# A nanobody against RecQ-mediated genome instability protein 2

## The starting interface

The starting design was a nanobody that lay against two stretches of RecQ-mediated genome instability protein 2 from flowering plants (Mesangiospermae).

Target sequence: MDYKLAALKLMSGQLKDVSTSKSGMTFGGILFQRAWIQGTLVAQTEQGRFYVDDGTGIVELQLSNEHLLRNWKIGMYVMTIGLLFMRTGEPPLIRVHKMVDLSGSPDREAMWYLEVIEAYKMFYDFSFEE

Starting nanobody: QVQLVETGGGLVQAGGSLRLSCAASGNISSIERMGWFRQAPGKQRELVAAINRVLLAAYADSVKGRFTISRDNTKGSVYLQMNSLKPEDTAVYYCAARVRLRSGRTTNYWGRGTQVTVSS

In silico complex, binder last:
């Protein structure tokens, strides 16, 4: 598996800590390309892109033609995984690879913050501090 | 208990390459992550690169694009490939492992270090 394709579980507010450079995009020193964000669809642009809000920030979603065939609606709680693009003056953009409607699973929303915390403790924390 | 043995240090010209190796022995199943630190004379020890059980890796900004950390899944060994070396990379390089103890606390184990000297 290509490590650059692994998606990081993040809250949108953590994206402000992403560093970008010619060497690529990093979070806490970790090179990555894809983010896993869950949140509520709160708006749609004129170009058909959605905004997703997880309570800590806003991310814009760019959907493929395949995903656009589904009836996505404002108010749905969704899981989304895709390529992350940090933009100056605009919300971060995700070019969506996978999107799932989780609206019928309220436990998934309630657990998401804990899943992000757990992912950080288990996989994204590279400190050796005591 | 974990013991760490580094090999591969030495003298190299600027622009050259070296590969450091670290072999872990003992209770290696308790290791949460491994990494390489370096310490130059008069400076604080700094993290260079680290890798966890699922092979996710993090790097210091000063080495991104030049150094690669990796592991051998069959041996539990960790490697640091250092390319495009600069005199600023001159330091003693230490292998480190962060271990979860039976108490649930974590602690670090360190190798003795290996000298890397990059001449201009």
């Amino acid at each position: 598996m290509d490590y650059k394709l692994a998606a990081l579980k993040l809250m949108s507010g953590q994206l402000k800590d992403v560093s970008t450079s010619k060497s690529g995009m990093t979070f806490g020193g970790i090179l990555f390309q894809r983010a896993w964000i869950q949140g509520t669809l709160v708006a749609q642009t004129e170009q058909g892109r959605f905004y997703v809000d997880d309570g800590t920030g806003i991310v814009e979603l760019q959907l493929s033609n395949e995903h656009l065939l589904r009836n996505w609606k404002i108010g749905m709680y969704v899981m989304t995984i895709g390529l992350l693009f940090m933009r100056t003056g605009e919300p971060p953009l995700i070019r969506v690879h996978k999107m799932v409607d989780l609206s019928g699973s309220p436990d998934r929303e309630a657990m998401w913050y804990l899943e992000v915390i757990e992912a950080y403790k288990m996989f994204y924390d590279f400190s050796f501090e005591e | 208990q974990v013991q760490l043995v580094e090999t591969g240090g030495g003298l190299v010209q600027a622009g050259g390459s070296l590969r450091l190796s670290c072999a872990a022995s003992g209770n290696i199943s308790s290791i949460e992550r491994m990494g390489w630190f370096r310490q130059a004379p008069g400076k604080q020890r700094e993290l260079v690169a680290a890798i966890n059980r699922v092979l996710l890796a993090a790097y210091a900004d000063s080495v991104k694009g030049r150094f690669t950390i990796s592991r051998d899944n069959t041996k539990g060994s960790v490697y640091l490939q250092m390319n495009s070396l600069k005199p600023e990379d001159t330091a003693v390089y230490y292998c480190a492992a962060r271990v979860r103890l039976r108490s649930g606390r974590t602690t670090n184990y360190w190798g003795r270090g290996t000298q890397v000297t990059v001449s201009s």

Numbering runs sequentially along each chain, without an antibody scheme. The target's tail, F123 to E130, crossed all three CDRs and part of the framework. Its F126 sat among the binder's R33, A50, N52, L56 and A58, and its F128 among F37, L47, A96, R98 and N108. CDR2 also met a target loop at G29 and I30.

All structures and outcomes here are a model's predictions, plausible but untested by measurement. Each round edited the parent sequence, meaning the best design up to that point.

## Around the target's aromatic residues

Round 1 made V54->D, A58->Y and N108->M. V54 had rested on target F123, and A58 on target G29, I30 and F126. N108 had hydrogen-bonded to target E130 and the F128 backbone. The binder bearing these edits was predicted to engage the target far less tightly than the parent sequence, and had no reliable pose. A charge beside F123, or the loss of the asparagine's hydrogen bonds, may have been responsible.

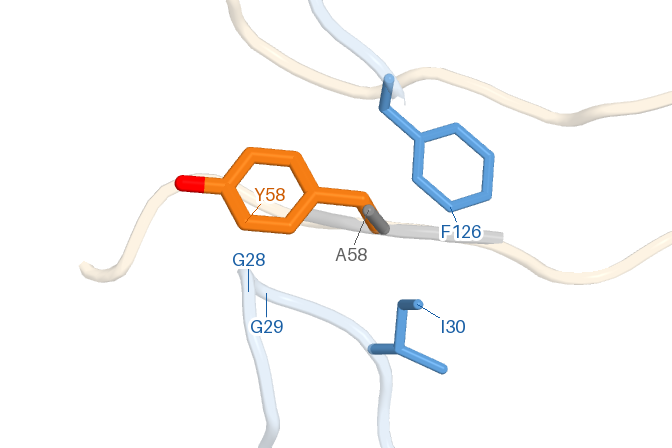
A58->Y, laid onto the earlier design's pose, near target G28, G29, I30 and F126, with the old side chain gray, the new one orange and target residues blue. In every panel, a dashed line is a polar contact in that particular model; some don't hold up in repeat predictions, and the text doesn't count them.

Round 2 combined R33->G and T107->Q. R33 had hydrogen-bonded to the backbone of target D125 and S127 and leaned on F126, while T107 only grazed target E130. Carrying these edits, the modelled complex appeared far less stable than the parent's, with no clear placement. The likelier cause was glycine, which has no side chain to reach the tail.

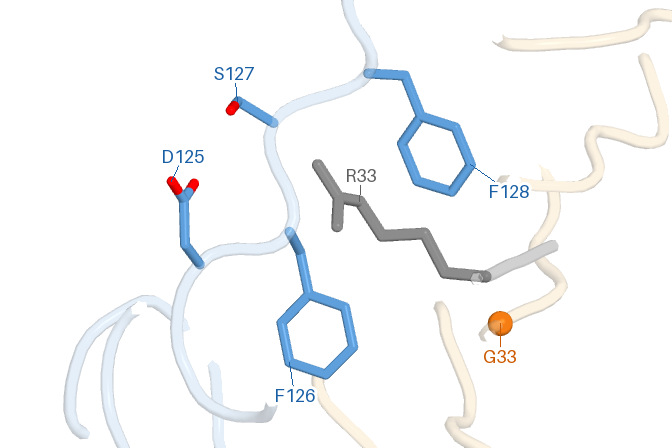
R33->G beside target D125, F126, S127 and F128.

Round 3 made V54->I and L56->D. V54 had touched target F123, and L56 had nestled against target I30, Y124 and F126. With both edits, predicted recognition of the target deteriorated sharply and the pose became uncertain. Aspartate probably suited those nonpolar neighbours poorly, since a carboxylate is costly to remove from water.

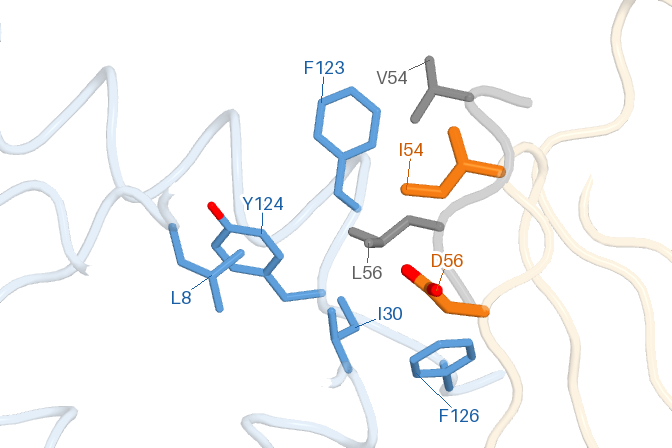
L56->D and V54->I with target L8, I30, F123, Y124 and F126.

Round 4 paired N52->S with V54->L. N52 had hydrogen-bonded to the target's F123 backbone and touched F126, while V54 met the F123 side chain. In predicted binding, the pair made the binder far inferior to the parent sequence, with no dependable pose. Serine may have been too short for the hydrogen bond, or leucine the wrong shape.

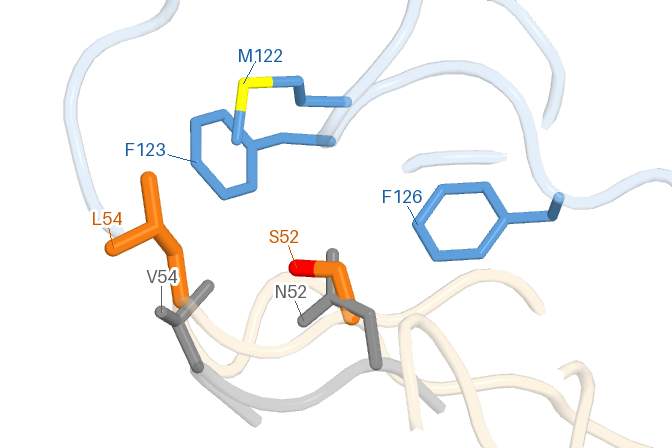
N52->S and V54->L near target M122, F123 and F126.

Round 5 made R33->H, I51->F and A96->W. R33 had held the tail's backbone, I51 had brushed target F126, and A96 had lain against target F128. This binder was predicted to engage the target much less tightly than the parent sequence and could not be placed reliably. Histidine lacks arginine's reach, and tryptophan may have taken up room that F128 needed.

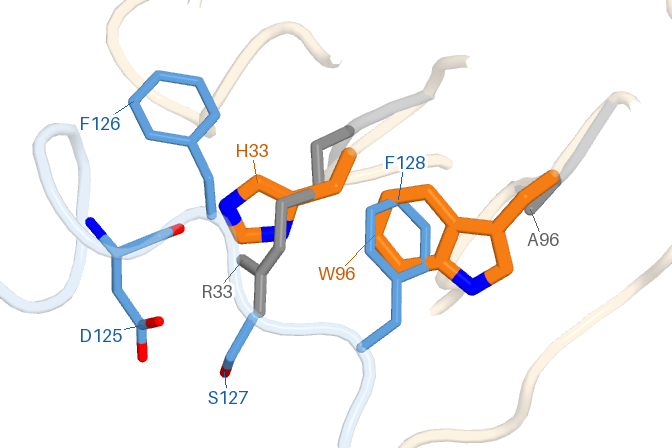
R33->H and A96->W, laid onto the earlier design's pose, with target D125, F126, S127 and F128.

## CDR1, CDR2 and the target's loop

Round 6 made E32->D and A58->Y. E32 had no lasting target contact, and A58 had touched target G29, I30 and F126. Carrying these edits, the modelled complex appeared more stable than the parent's, and both went forward.

Y58 lay on target G28, G29 and F126, while D32 made no lasting contact either. Binder A57 gained a backbone-to-backbone hydrogen bond with target L31, and L56 exchanged target F126 for L8. Binder R98 lost its hydrogen bonds to the tail. Glycines leave backbone exposed for a flat ring to cover, so tyrosine probably drove the gain, though it was not tested alone. This also suggested that the other edits in round 1 were the costly ones.

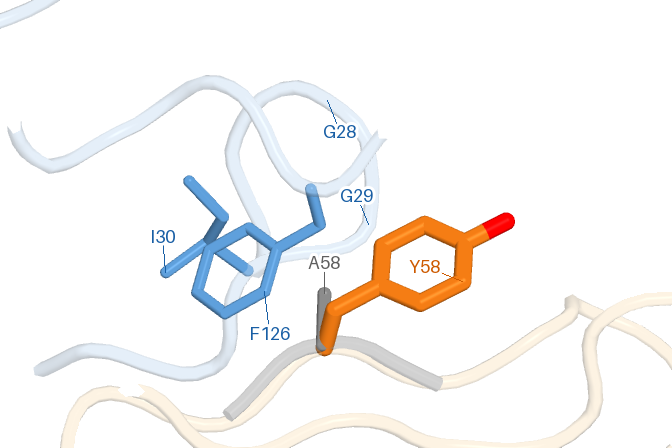
A58->Y with target G28, G29, I30 and F126.

Round 7 made L56->P and Y58->H. L56 now touched target A6, L8, I30 and Y124, and Y58 covered target G28, G29 and F126. With these edits, predicted recognition deteriorated greatly, and no convincing pose emerged. Proline could have distorted the binder's backbone beside A57, and histidine offered a smaller, more polar ring.

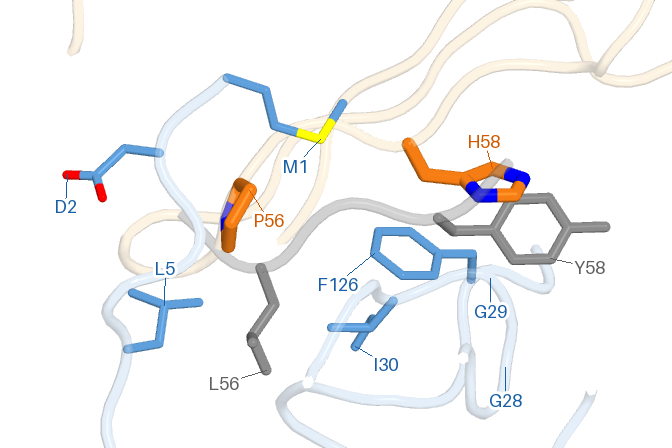
L56->P and Y58->H with target M1, D2, L5, G28, G29, I30 and F126.

Round 8 combined R33->P and A50->G. Both old residues had touched target F126 and F128, and R33 also bonded to the tail's backbone. In expected binding, this variant was far inferior to the parent sequence, and its placement was uncertain. Proline could not supply arginine's hydrogen bonds, and glycine probably left a gap beneath the two rings.

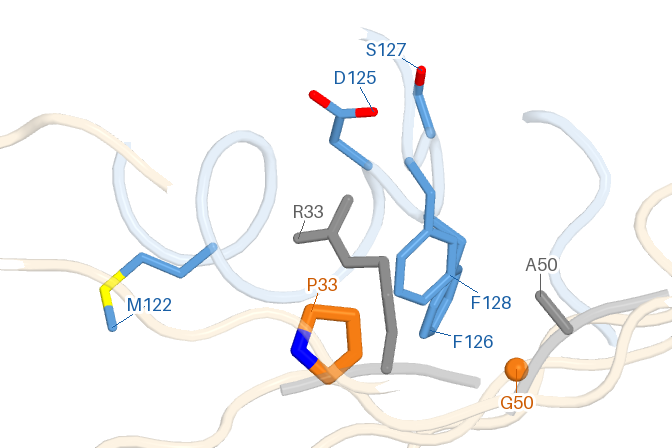
R33->P and A50->G near target M122, D125, F126, S127 and F128.

Round 9 made V54->I and L55->G. V54 had rested on target F123, while L55 had no persistent target contact. The binder bearing them was predicted to engage the target more tightly than the parent sequence, and it became the new parent. I54 still met F123 and G55 had no persistent contact, so the contacts did not explain the gain. Isoleucine may have fitted more snugly, or glycine eased the CDR2 turn. Either way, L56->D became the stronger suspect in round 3.

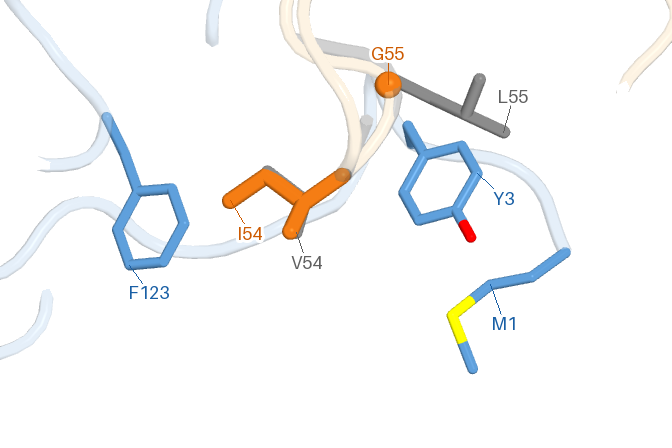
V54->I and L55->G with target M1, Y3 and F123.

## CDR3 and the target's acidic end

Round 10 made R98->K, R105->G and N108->S. R98 and N108 had both touched target F128, with N108 also bonding to its backbone, and R105 had no regular target contact. Carrying these edits, the modelled complex appeared more stable than the parent's, and all were kept.

K98 still touched target F128, hydrogen-bonded to the side chain and backbone of S127, and formed a salt bridge with E129. S108 bonded to both the side chain and backbone of target E129, and binder W110 reached that backbone too. G105 had no regular contact, and binder L47 left F128. A positive charge and a small hydroxyl around the glutamate plausibly anchored the tail, although no edit could be credited alone.

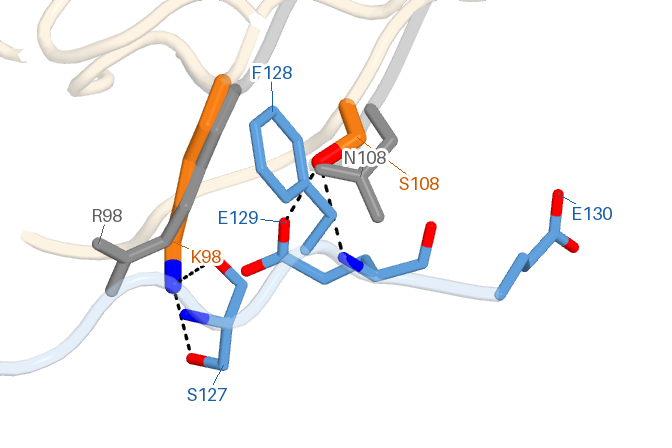
R98->K and N108->S with target S127, F128, E129 and E130.

Round 11 restored starting residues through Y58->A and S108->N. Y58 had covered target G28, G29 and F126, and S108 had held target E129. With these reversions, predicted recognition deteriorated sharply. A58 touched only target I30 and F126, N108 bonded to target E130 and the F128 backbone instead of E129, and K98 lost its bonds to target S127. Both the uncovered glycines and the rearranged tail may have contributed.

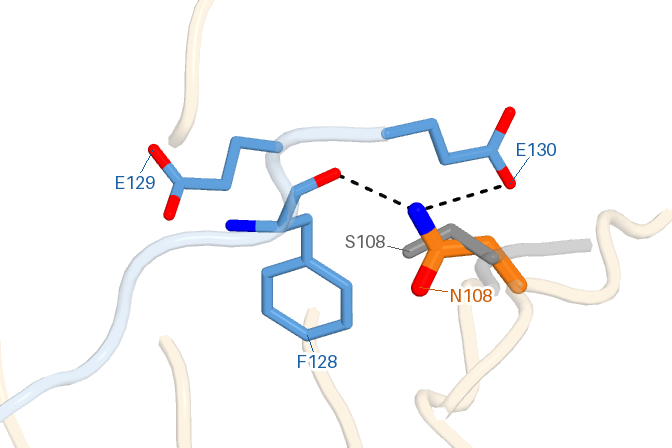
S108->N beside target F128, E129 and E130.

## Across the loop and the tail

Round 12 paired N52->T with Y58->E. N52 had bonded to the target's F123 backbone, and Y58 had lain on the glycines and target F126. In predicted binding, the variant was far inferior to the parent sequence, with no trustworthy pose. Threonine may have missed the backbone bond, while glutamate put a charge where a ring had been.

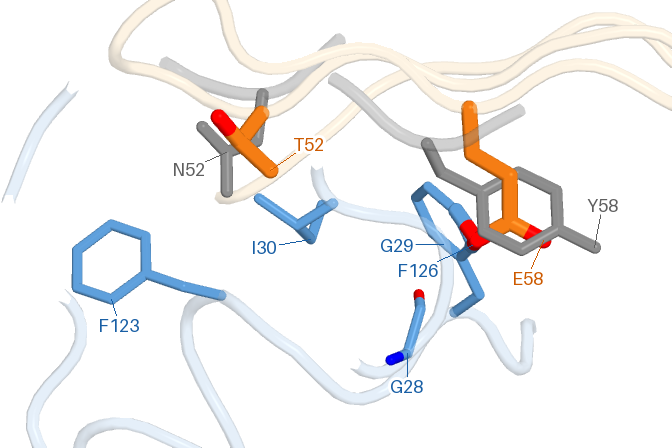
Y58->E and N52->T with target G28, G29, I30, F123 and F126.

Round 13 made L56->D and Y58->K. L56 had touched target L8, I30 and Y124, and Y58 target G28, G29 and F126. This binder was predicted to engage the target far less tightly than the parent sequence. D56 retained only I30, K58 retained only F126, and A57 lost its bond to target L31. Binder R33 shifted from target F126 and S127 to the backbone of K121 and M122. Charges at this largely nonpolar patch seemed to loosen the loop and displace the tail.

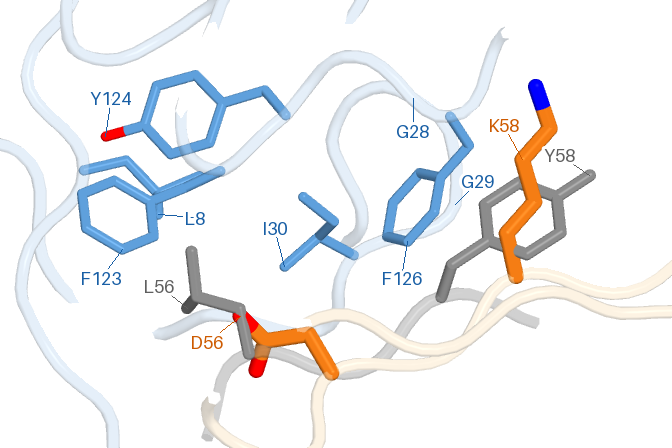
L56->D and Y58->K with target L8, G28, G29, I30, F123, Y124 and F126.

Round 14 combined Y59->H and S108->T. Y59 had paired backbones with target G29 and touched L31, while S108 had held target E129. Carrying these edits, the modelled complex appeared much less stable than the parent's. H59 kept the backbone bond but lost L31. T108 bonded to the target's F128 backbone instead of E129, and K98 lost its salt bridge. Threonine's extra methyl may have crowded the glutamate, though the histidine could share the blame.

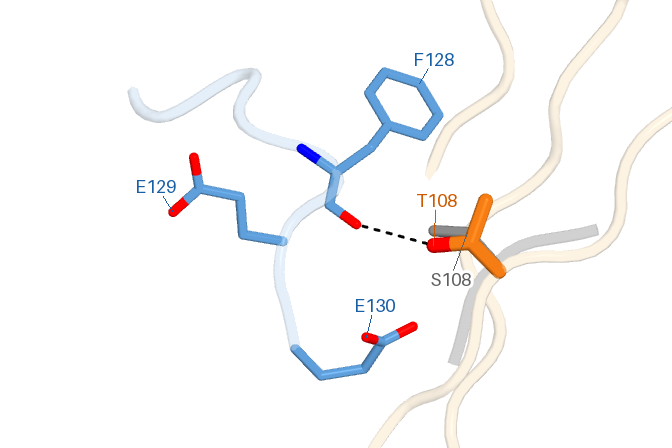
S108->T beside target F128, E129 and E130.

Round 15 made N52->K and S108->T. N52 had met target F126 and the F123 backbone, and S108 had bonded to target E129. With both edits, predicted recognition deteriorated greatly and the pose was unresolved. Lysine may have been too long for the asparagine's place, and threonine may again have disturbed E129.

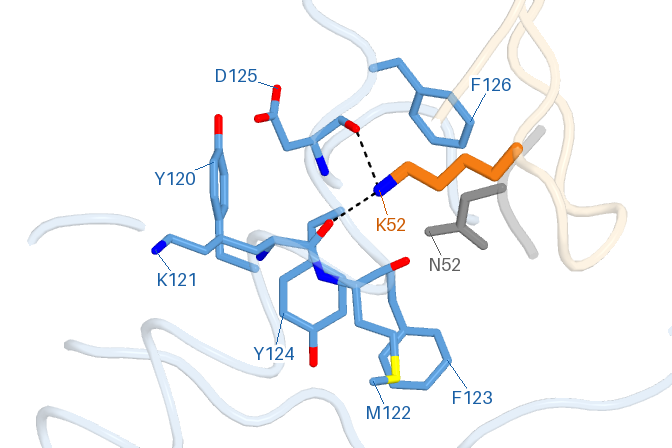
N52->K with target Y120, K121, M122, F123, Y124, D125 and F126.

## The whole interface

The best design came from round 10 and carried E32->D, V54->I, L55->G, A58->Y, R98->K, R105->G and N108->S. It was predicted to bind far better than the starting design, with a confidently modelled interface.

Best design: QVQLVETGGGLVQAGGSLRLSCAASGNISSIDRMGWFRQAPGKQRELVAAINRIGLAYYADSVKGRFTISRDNTKGSVYLQMNSLKPEDTAVYYCAAKVRLRSGGTTSYWGRGTQVTVSS

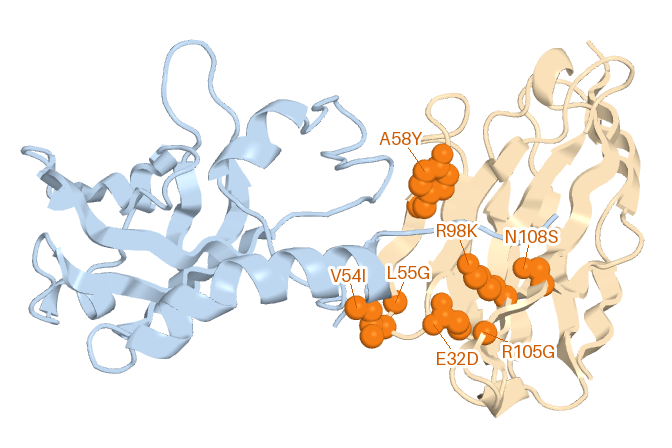
The whole final complex, with the target pale blue, the binder pale orange and side chains that differ from the start as orange spheres.

Edits always came in groups, so the preferences at single positions remain inferences. Along the target's tail, the predictions favored the binder's long R33 and compact N52 for hydrogen bonds to the backbone. They favored small A50 and A96, together with F37, around the target's phenylalanines, and a branched hydrophobic residue, I54, on target F123.

At the target's loop, they favored nonpolar L56 against target L8, I30 and Y124, and aromatic Y58 over target G28 and G29, flanked by backbone bonds from A57 and Y59. At the acidic end, they favored a positive K98 and a small, polar S108 around target E129, supported by T106 and W110.

The predictions argued against replacing the binder's R33 or N52, placing charges at 54, 56 or 58, putting proline at 56 or bulk at 96, and using anything larger than serine at 108.